Designing a minibinder against an HTH cro/C1-type protein

The chemical problem at this site was to cover a broad hydrophobic surface, rich in phenylalanine, leucine and methionine, while accommodating the charged residues and exposed loop backbone around it. The target was an HTH cro/C1-type domain-containing protein from Gammaproteobacteria, and the binder was a 68-residue miniprotein that met it with two helices. Every effect on binding described here is a prediction based on modeled structures, with nothing measured.

Target sequence: MKGFFPVQCTTTLHKIGLLVKEARLRLSIRQVDLAEQADISLRAVRHIEAGNAEGVSLRDFMMALFTLGITDRVFQSLNEDPAFTSRFLDTAGDKRVRLPKSRSEDF

Starting binder: PTPEQKRELRRKFRKFMAAGGKFVAAARAYRAAGLTDPEVAREFERRLDEWEAAWFSTLDLYEIMVNQ

Each round mutated the running best, initially the starting binder. Target residues are labeled as such, and all others belong to the binder.

Round 1. K6R/V24L/A53E was predicted to leave binding about the same. In helix 1, R6 lay against target A92 as the lysine had, while L24 kept target F75 and exchanged target D72 for T71. Position 53 in helix 2 had no steady partner before or after. Elsewhere, F16 and W55 lost target F84, and F13 lost target T85. The starting binder remained the running best.

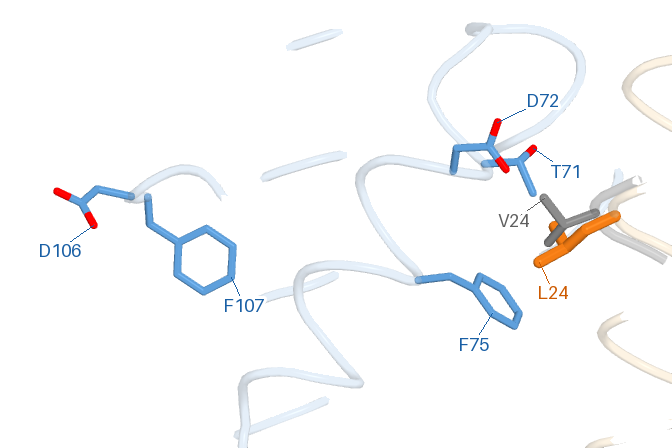
V24L with target T71, D72, F75, D106 and F107; close-ups show the old side chain in gray, the new one in orange and target residues in blue. Here and below, any dashes link polar atoms that lie close in one sampled model; the text follows the consensus of the predictions, so the two can differ.

Round 2. R46F made no appreciable difference to predicted binding and was not kept. Neither arginine nor phenylalanine at this helix 2 position made steady contact with the target, so the new ring apparently had no target surface to cover.

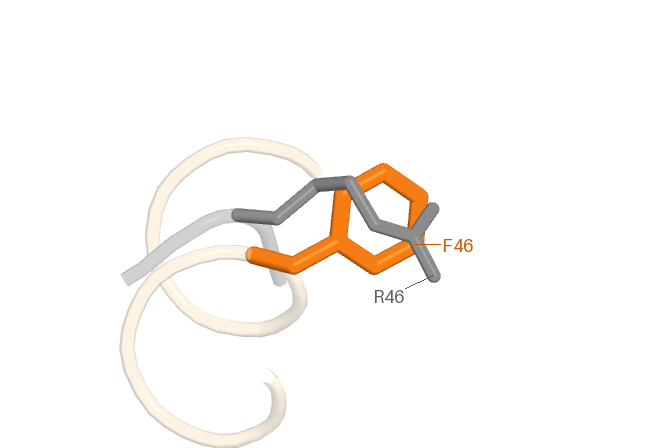
R46F, with no target residue near enough to be drawn.

Round 3. With K6R alone, binding was predicted to stay much as it was. Both side chains rested against target A92. Lysine and arginine each carry a positive charge on a long, flexible stem, which may have made them interchangeable here. The mutation was set aside.

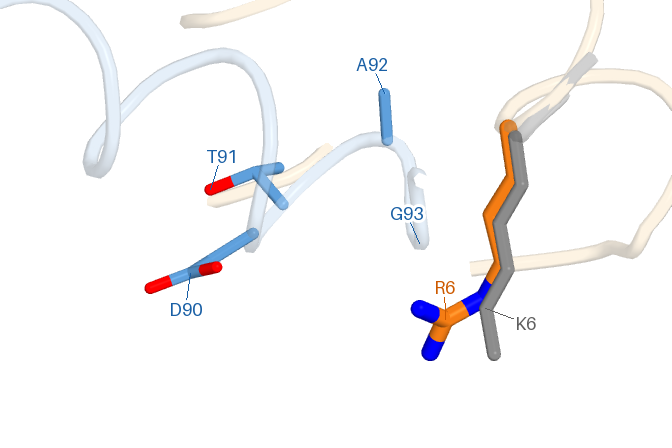
K6R beside target D90, T91, A92 and G93.

Round 4. K6R/G21E/F56N was predicted to strengthen binding greatly, and all three mutations entered the running best. In helix 1, E21 reached target F75 where glycine had made no steady contact, and R6 left target A92 and only grazed target T91. In helix 2, N56 gave up the phenylalanine's contact with target F4. Elsewhere, R10 gained target L89, R31 settled against target F66, and E52 formed a hydrogen bond to the backbone of target R59, while L9 lost target T91 and A92. Since K6R alone had been neutral, the gain probably required G21E, F56N or both, but neither was isolated.

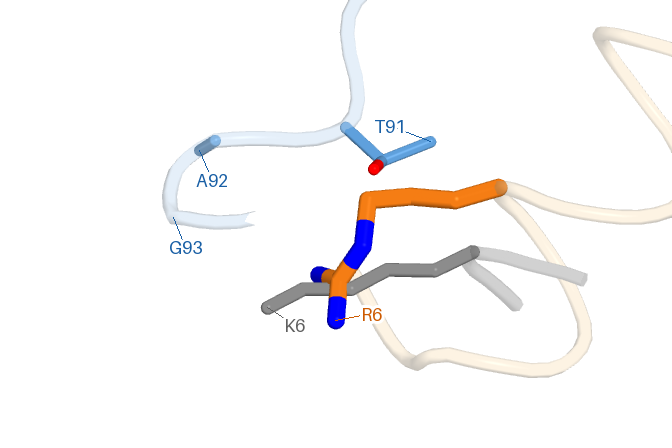
K6R near target T91, A92 and G93.

Round 5. Predicted binding weakened with F13H/L48M/E63P, which was discarded. F13 in helix 1 had nestled among target F84, T85, F88 and L89, but the smaller, more polar histidine kept only target F84. In helix 2, M48 added target M63 to the leucine's contacts, and P63 lost the glutamate's salt bridge to target K2. Proline also tends to disrupt helices, so the loss had several possible causes.

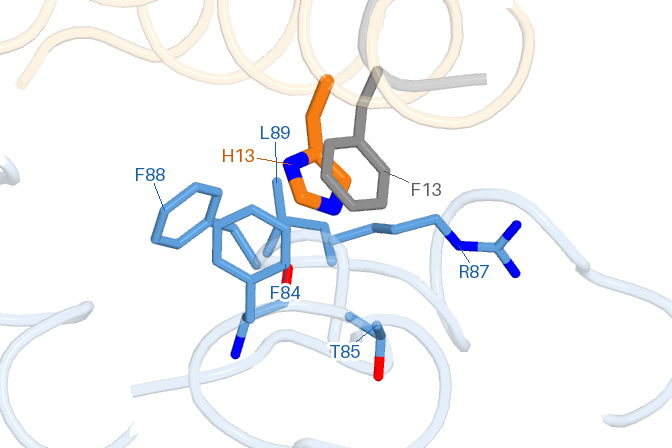
F13H with target F84, T85, R87, F88 and L89.

Round 6. W51L was predicted to strengthen binding by a large margin and was carried forward. Leucine at this helix 2 position met target L58, M62 and F75, just as tryptophan had. Along the same helix, L48 gained target M63, E52 drew against target R59 and Y62 reached target Q8. In helix 1, F16 lost target F84, and M17 and E21 lost target F75. One plausible reading is that the bulky indole had crowded this hydrophobic patch, and leucine covered it while letting helix 2 seat better.

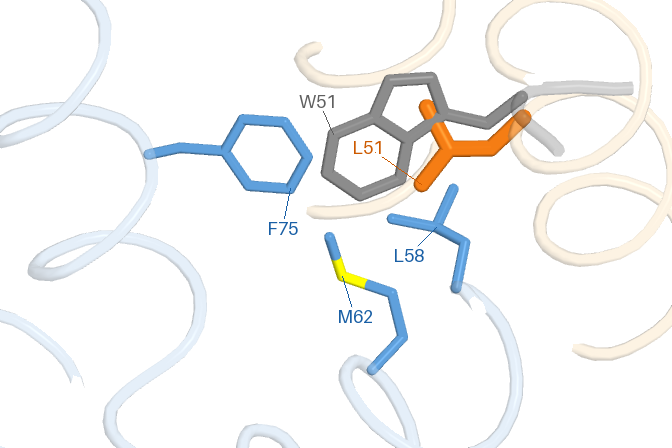
W51L against target L58, M62 and F75.

Round 7. F13L/R31N/L35F was predicted to weaken binding sharply and was rejected. L13 held on to target F88 but lost target F84, T85 and L89, and neighboring R14 also lost target L89. Later in helix 1, N31 rested on target F66, which the arginine had only brushed, and F35 in the loop met that ring as leucine had. The reduced coverage at position 13 was the likeliest cause, though this round could not separate the mutations.

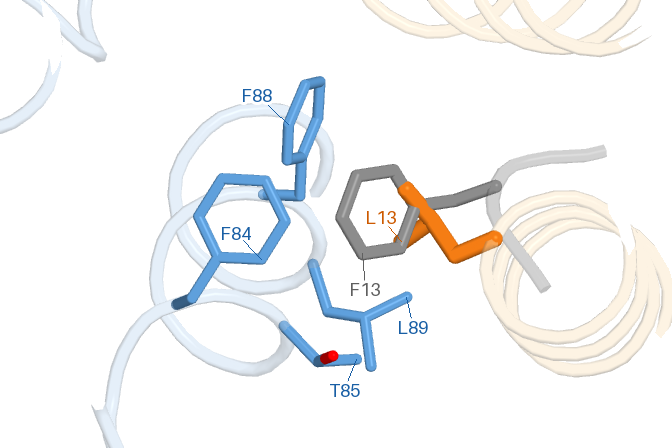
F13L with target F84, T85, F88 and L89.

Round 8. L9F/R10K/V66I weakened predicted binding, so the running best stood. In helix 1, F9 kept target F88 and added target T91 and A92, while K10 traded the arginine's contact with target L89 for a salt bridge to target D94. Position 66, late in helix 2, still only skimmed the target. Meanwhile R14 lost target L89, V24 lost target F75 and T58 lost target F88. The new contacts at the edge may have been poor compensation for those lost on hydrophobic residues.

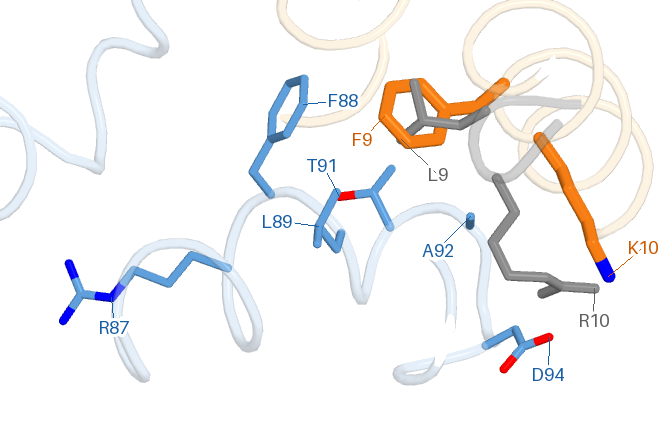
R10K and L9F with target R87, F88, L89, T91, A92 and D94.

Round 9. On its own, F13L was predicted to weaken binding greatly and was not kept. This time leucine retained only target F84, losing target T85, F88 and L89. R14 again lost target L89, and E52 lost its hydrogen bond to the backbone of target R59. This mutation was therefore enough to cause a loss like that of round 7. Leucine is hydrophobic, but it apparently lacked the reach and flat face needed to span this aromatic patch.

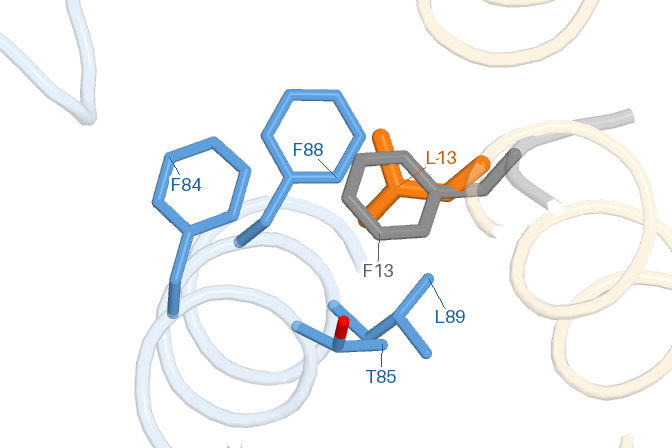
F13L among target F84, T85, F88 and L89.

Round 10. F23M/E52Q/Y62R was predicted to weaken binding severely and was dropped. In helix 1, F23 had lain against target M62 and T71. In helix 2, E52 had contacted target L58 and R59, and Y62 had sat among target P6, Q8, R87 and F88. The mutant could not be placed on the target with confidence, so its contacts were unknown. Removing aromatic rings and putting a positive charge near target R87 could both have hurt, but no single mutation could be blamed.

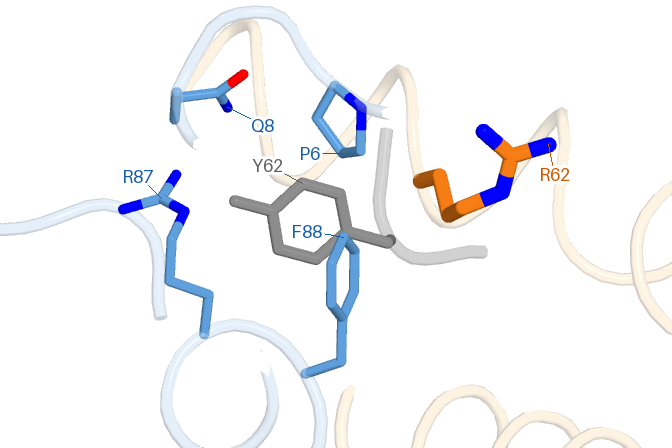
Y62R with target P6, Q8, R87 and F88.

Round 11. D60N left predicted binding essentially unchanged and was not adopted. The aspartate in helix 2 had formed a salt bridge with target K2, whereas the neutral asparagine found no steady partner. The bridge seemed to contribute little, as is common for charge pairs exposed to water.

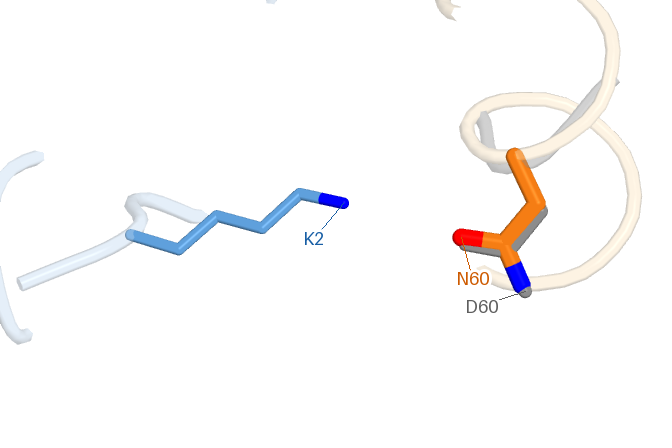
D60N and target K2.

Round 12. For D60E, the prediction was again little change in binding. Glutamate preserved the negative charge on a longer side chain but did not maintain the bridge to target K2. This supported the view that the pairing was dispensable, and the running best kept D60.

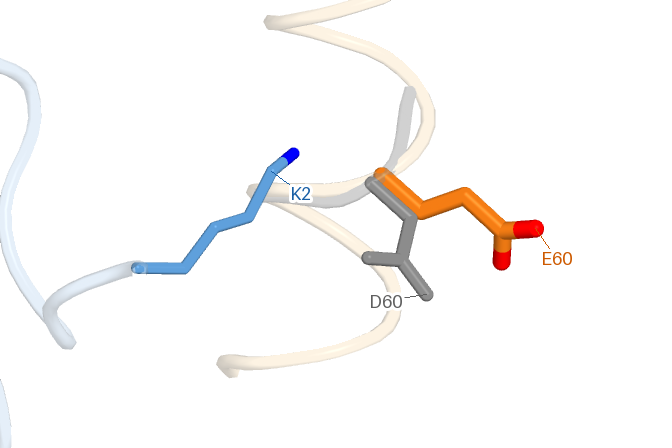
D60E and target K2.

Round 13. F16S was predicted to have no clear effect on binding and was not retained. This helix 1 phenylalanine had only brushed target L58 and F75, and serine made no lasting contact. R31 gained target F66, while L48 lost target M63, L51 lost target F75 and E52 no longer rested against target R59. Unlike F13, F16 was marginal to the interface, which probably explains why its ring could be spared.

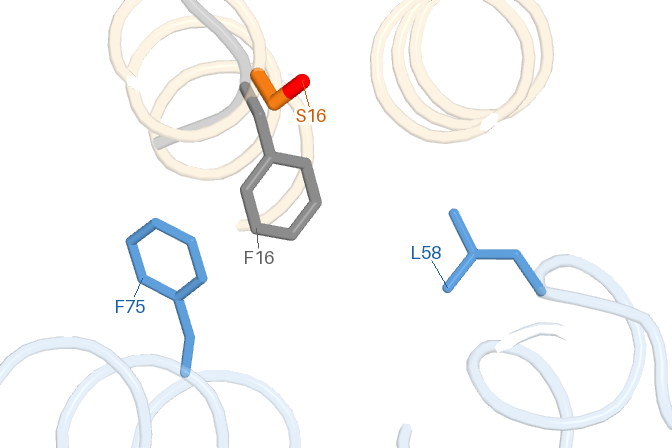
F16S near target L58 and F75.

Round 14. Predicted binding held roughly level with P3L/R6G/L51I, and the running best stayed as it was. Early in helix 1, L3 came into slight contact with target G93, where proline had no steady partner, and G6 only grazed the target, much like the arginine. I51 kept target L58 but lost target M62 and F75. The contacts did not explain why this thinner coverage carried no evident cost.

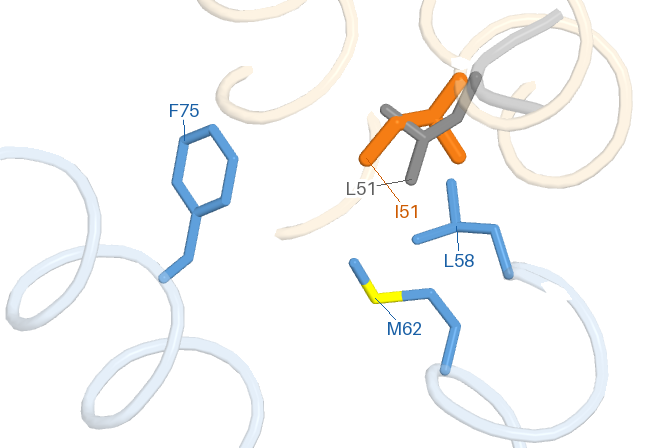
L51I with target L58, M62 and F75.

Round 15. Y62W was predicted to weaken binding and was rejected. Like tyrosine, tryptophan lay among target P6, Q8, R87 and F88 and made a hydrogen bond to target Q8. Farther up helix 2, E52 no longer rested against target R59. Such similar contacts offered little explanation, although the larger ring system may have fitted the space less well.

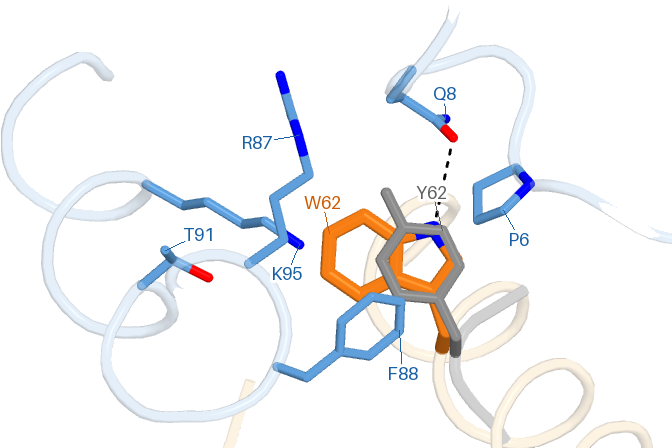
Y62W with target P6, Q8, R87, F88, T91 and K95.

Round 16. F13I brought a large drop in predicted binding and was discarded. Isoleucine touched only target F88 from the patch that phenylalanine had covered. Nearby, L9 lost target F88, and both R10 and R14 lost target L89. Together with the histidine and leucine variants, this suggested that a large, nonpolar ring both covered the patch and helped hold this stretch of helix 1 against the target.

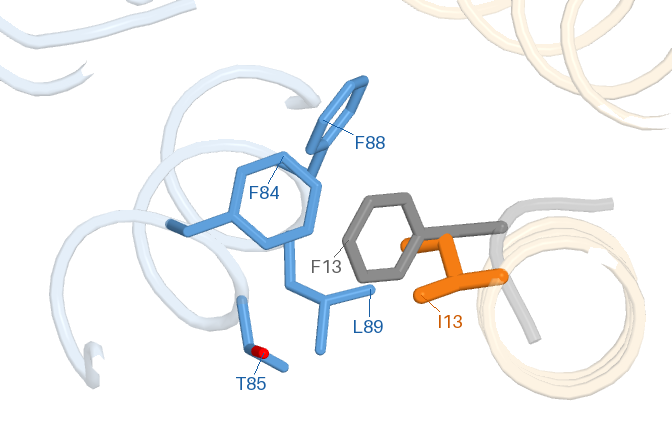
F13I among target F84, T85, F88 and L89.

Round 17. R10D/V24L/L51M was predicted to weaken binding and was not carried forward. D10 kept target L89 but also met target D90, bringing like charges together. L24 added target T71 to the valine's contacts with target D72 and F75, while F23 lost that threonine. M51 met target L58, M62 and F75 as leucine had. Charge repulsion, displacement of F23 or methionine's greater flexibility could each have contributed.

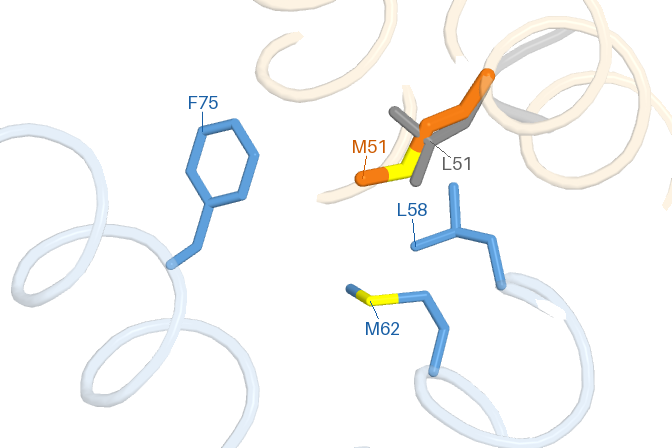
L51M against target L58, M62 and F75.

The best design overall came from round 6 and carried K6R/G21E/W51L/F56N. It was predicted to bind far more strongly than the starting binder, and its interface was modeled with confidence.

Final binder: PTPEQRRELRRKFRKFMAAGEKFVAAARAYRAAGLTDPEVAREFERRLDELEAAWNSTLDLYEIMVNQ

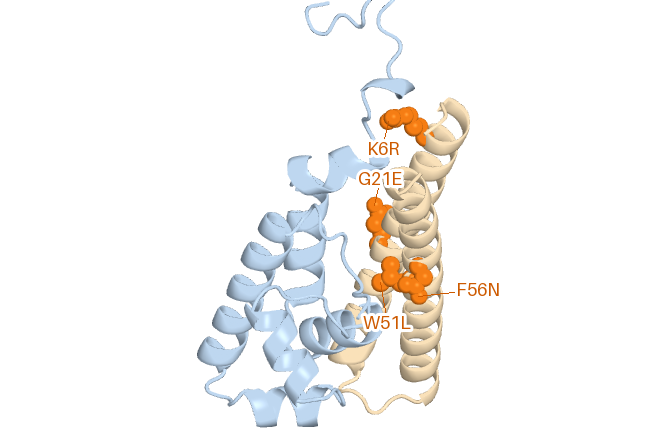
The final complex, with the target in pale blue, the binder in pale orange and side chains that differ from the start as orange spheres.

The predictions favored a binder whose hydrophobic side chains were matched in size and shape to each patch. The clearest preferences were phenylalanine at position 13, spanning target F84, T85, F88 and L89, and a compact aliphatic residue at 51, where leucine faced target L58, M62 and F75 and isoleucine was tolerated alongside other mutations. At 62, tyrosine was preferred to tryptophan. E21 and N56 arrived together with R6 in a favorable round, but none of them held a firm contact in the final model.

The rest of the modeled interface was not tested residue by residue. F23, V24 and L48 supplied nonpolar contacts around target M62 and F75, while A27, Y30, L35 and F44 surrounded target F66. W55 lay among target P6, L58, F84 and F88 and hydrogen-bonded to the backbone of target F4. Acidic E45, D49 and E52 gathered at target R59, and R28 paired with target D72.

Positions 6, 16, 46 and 60 tolerated the substitutions tried without predicted benefit. The predictions argued against smaller side chains at 13 and tryptophan at 51 or 62. More tentatively, they disfavored an acid beside target D90 and any new contact at the edge that came at the expense of hydrophobic coverage.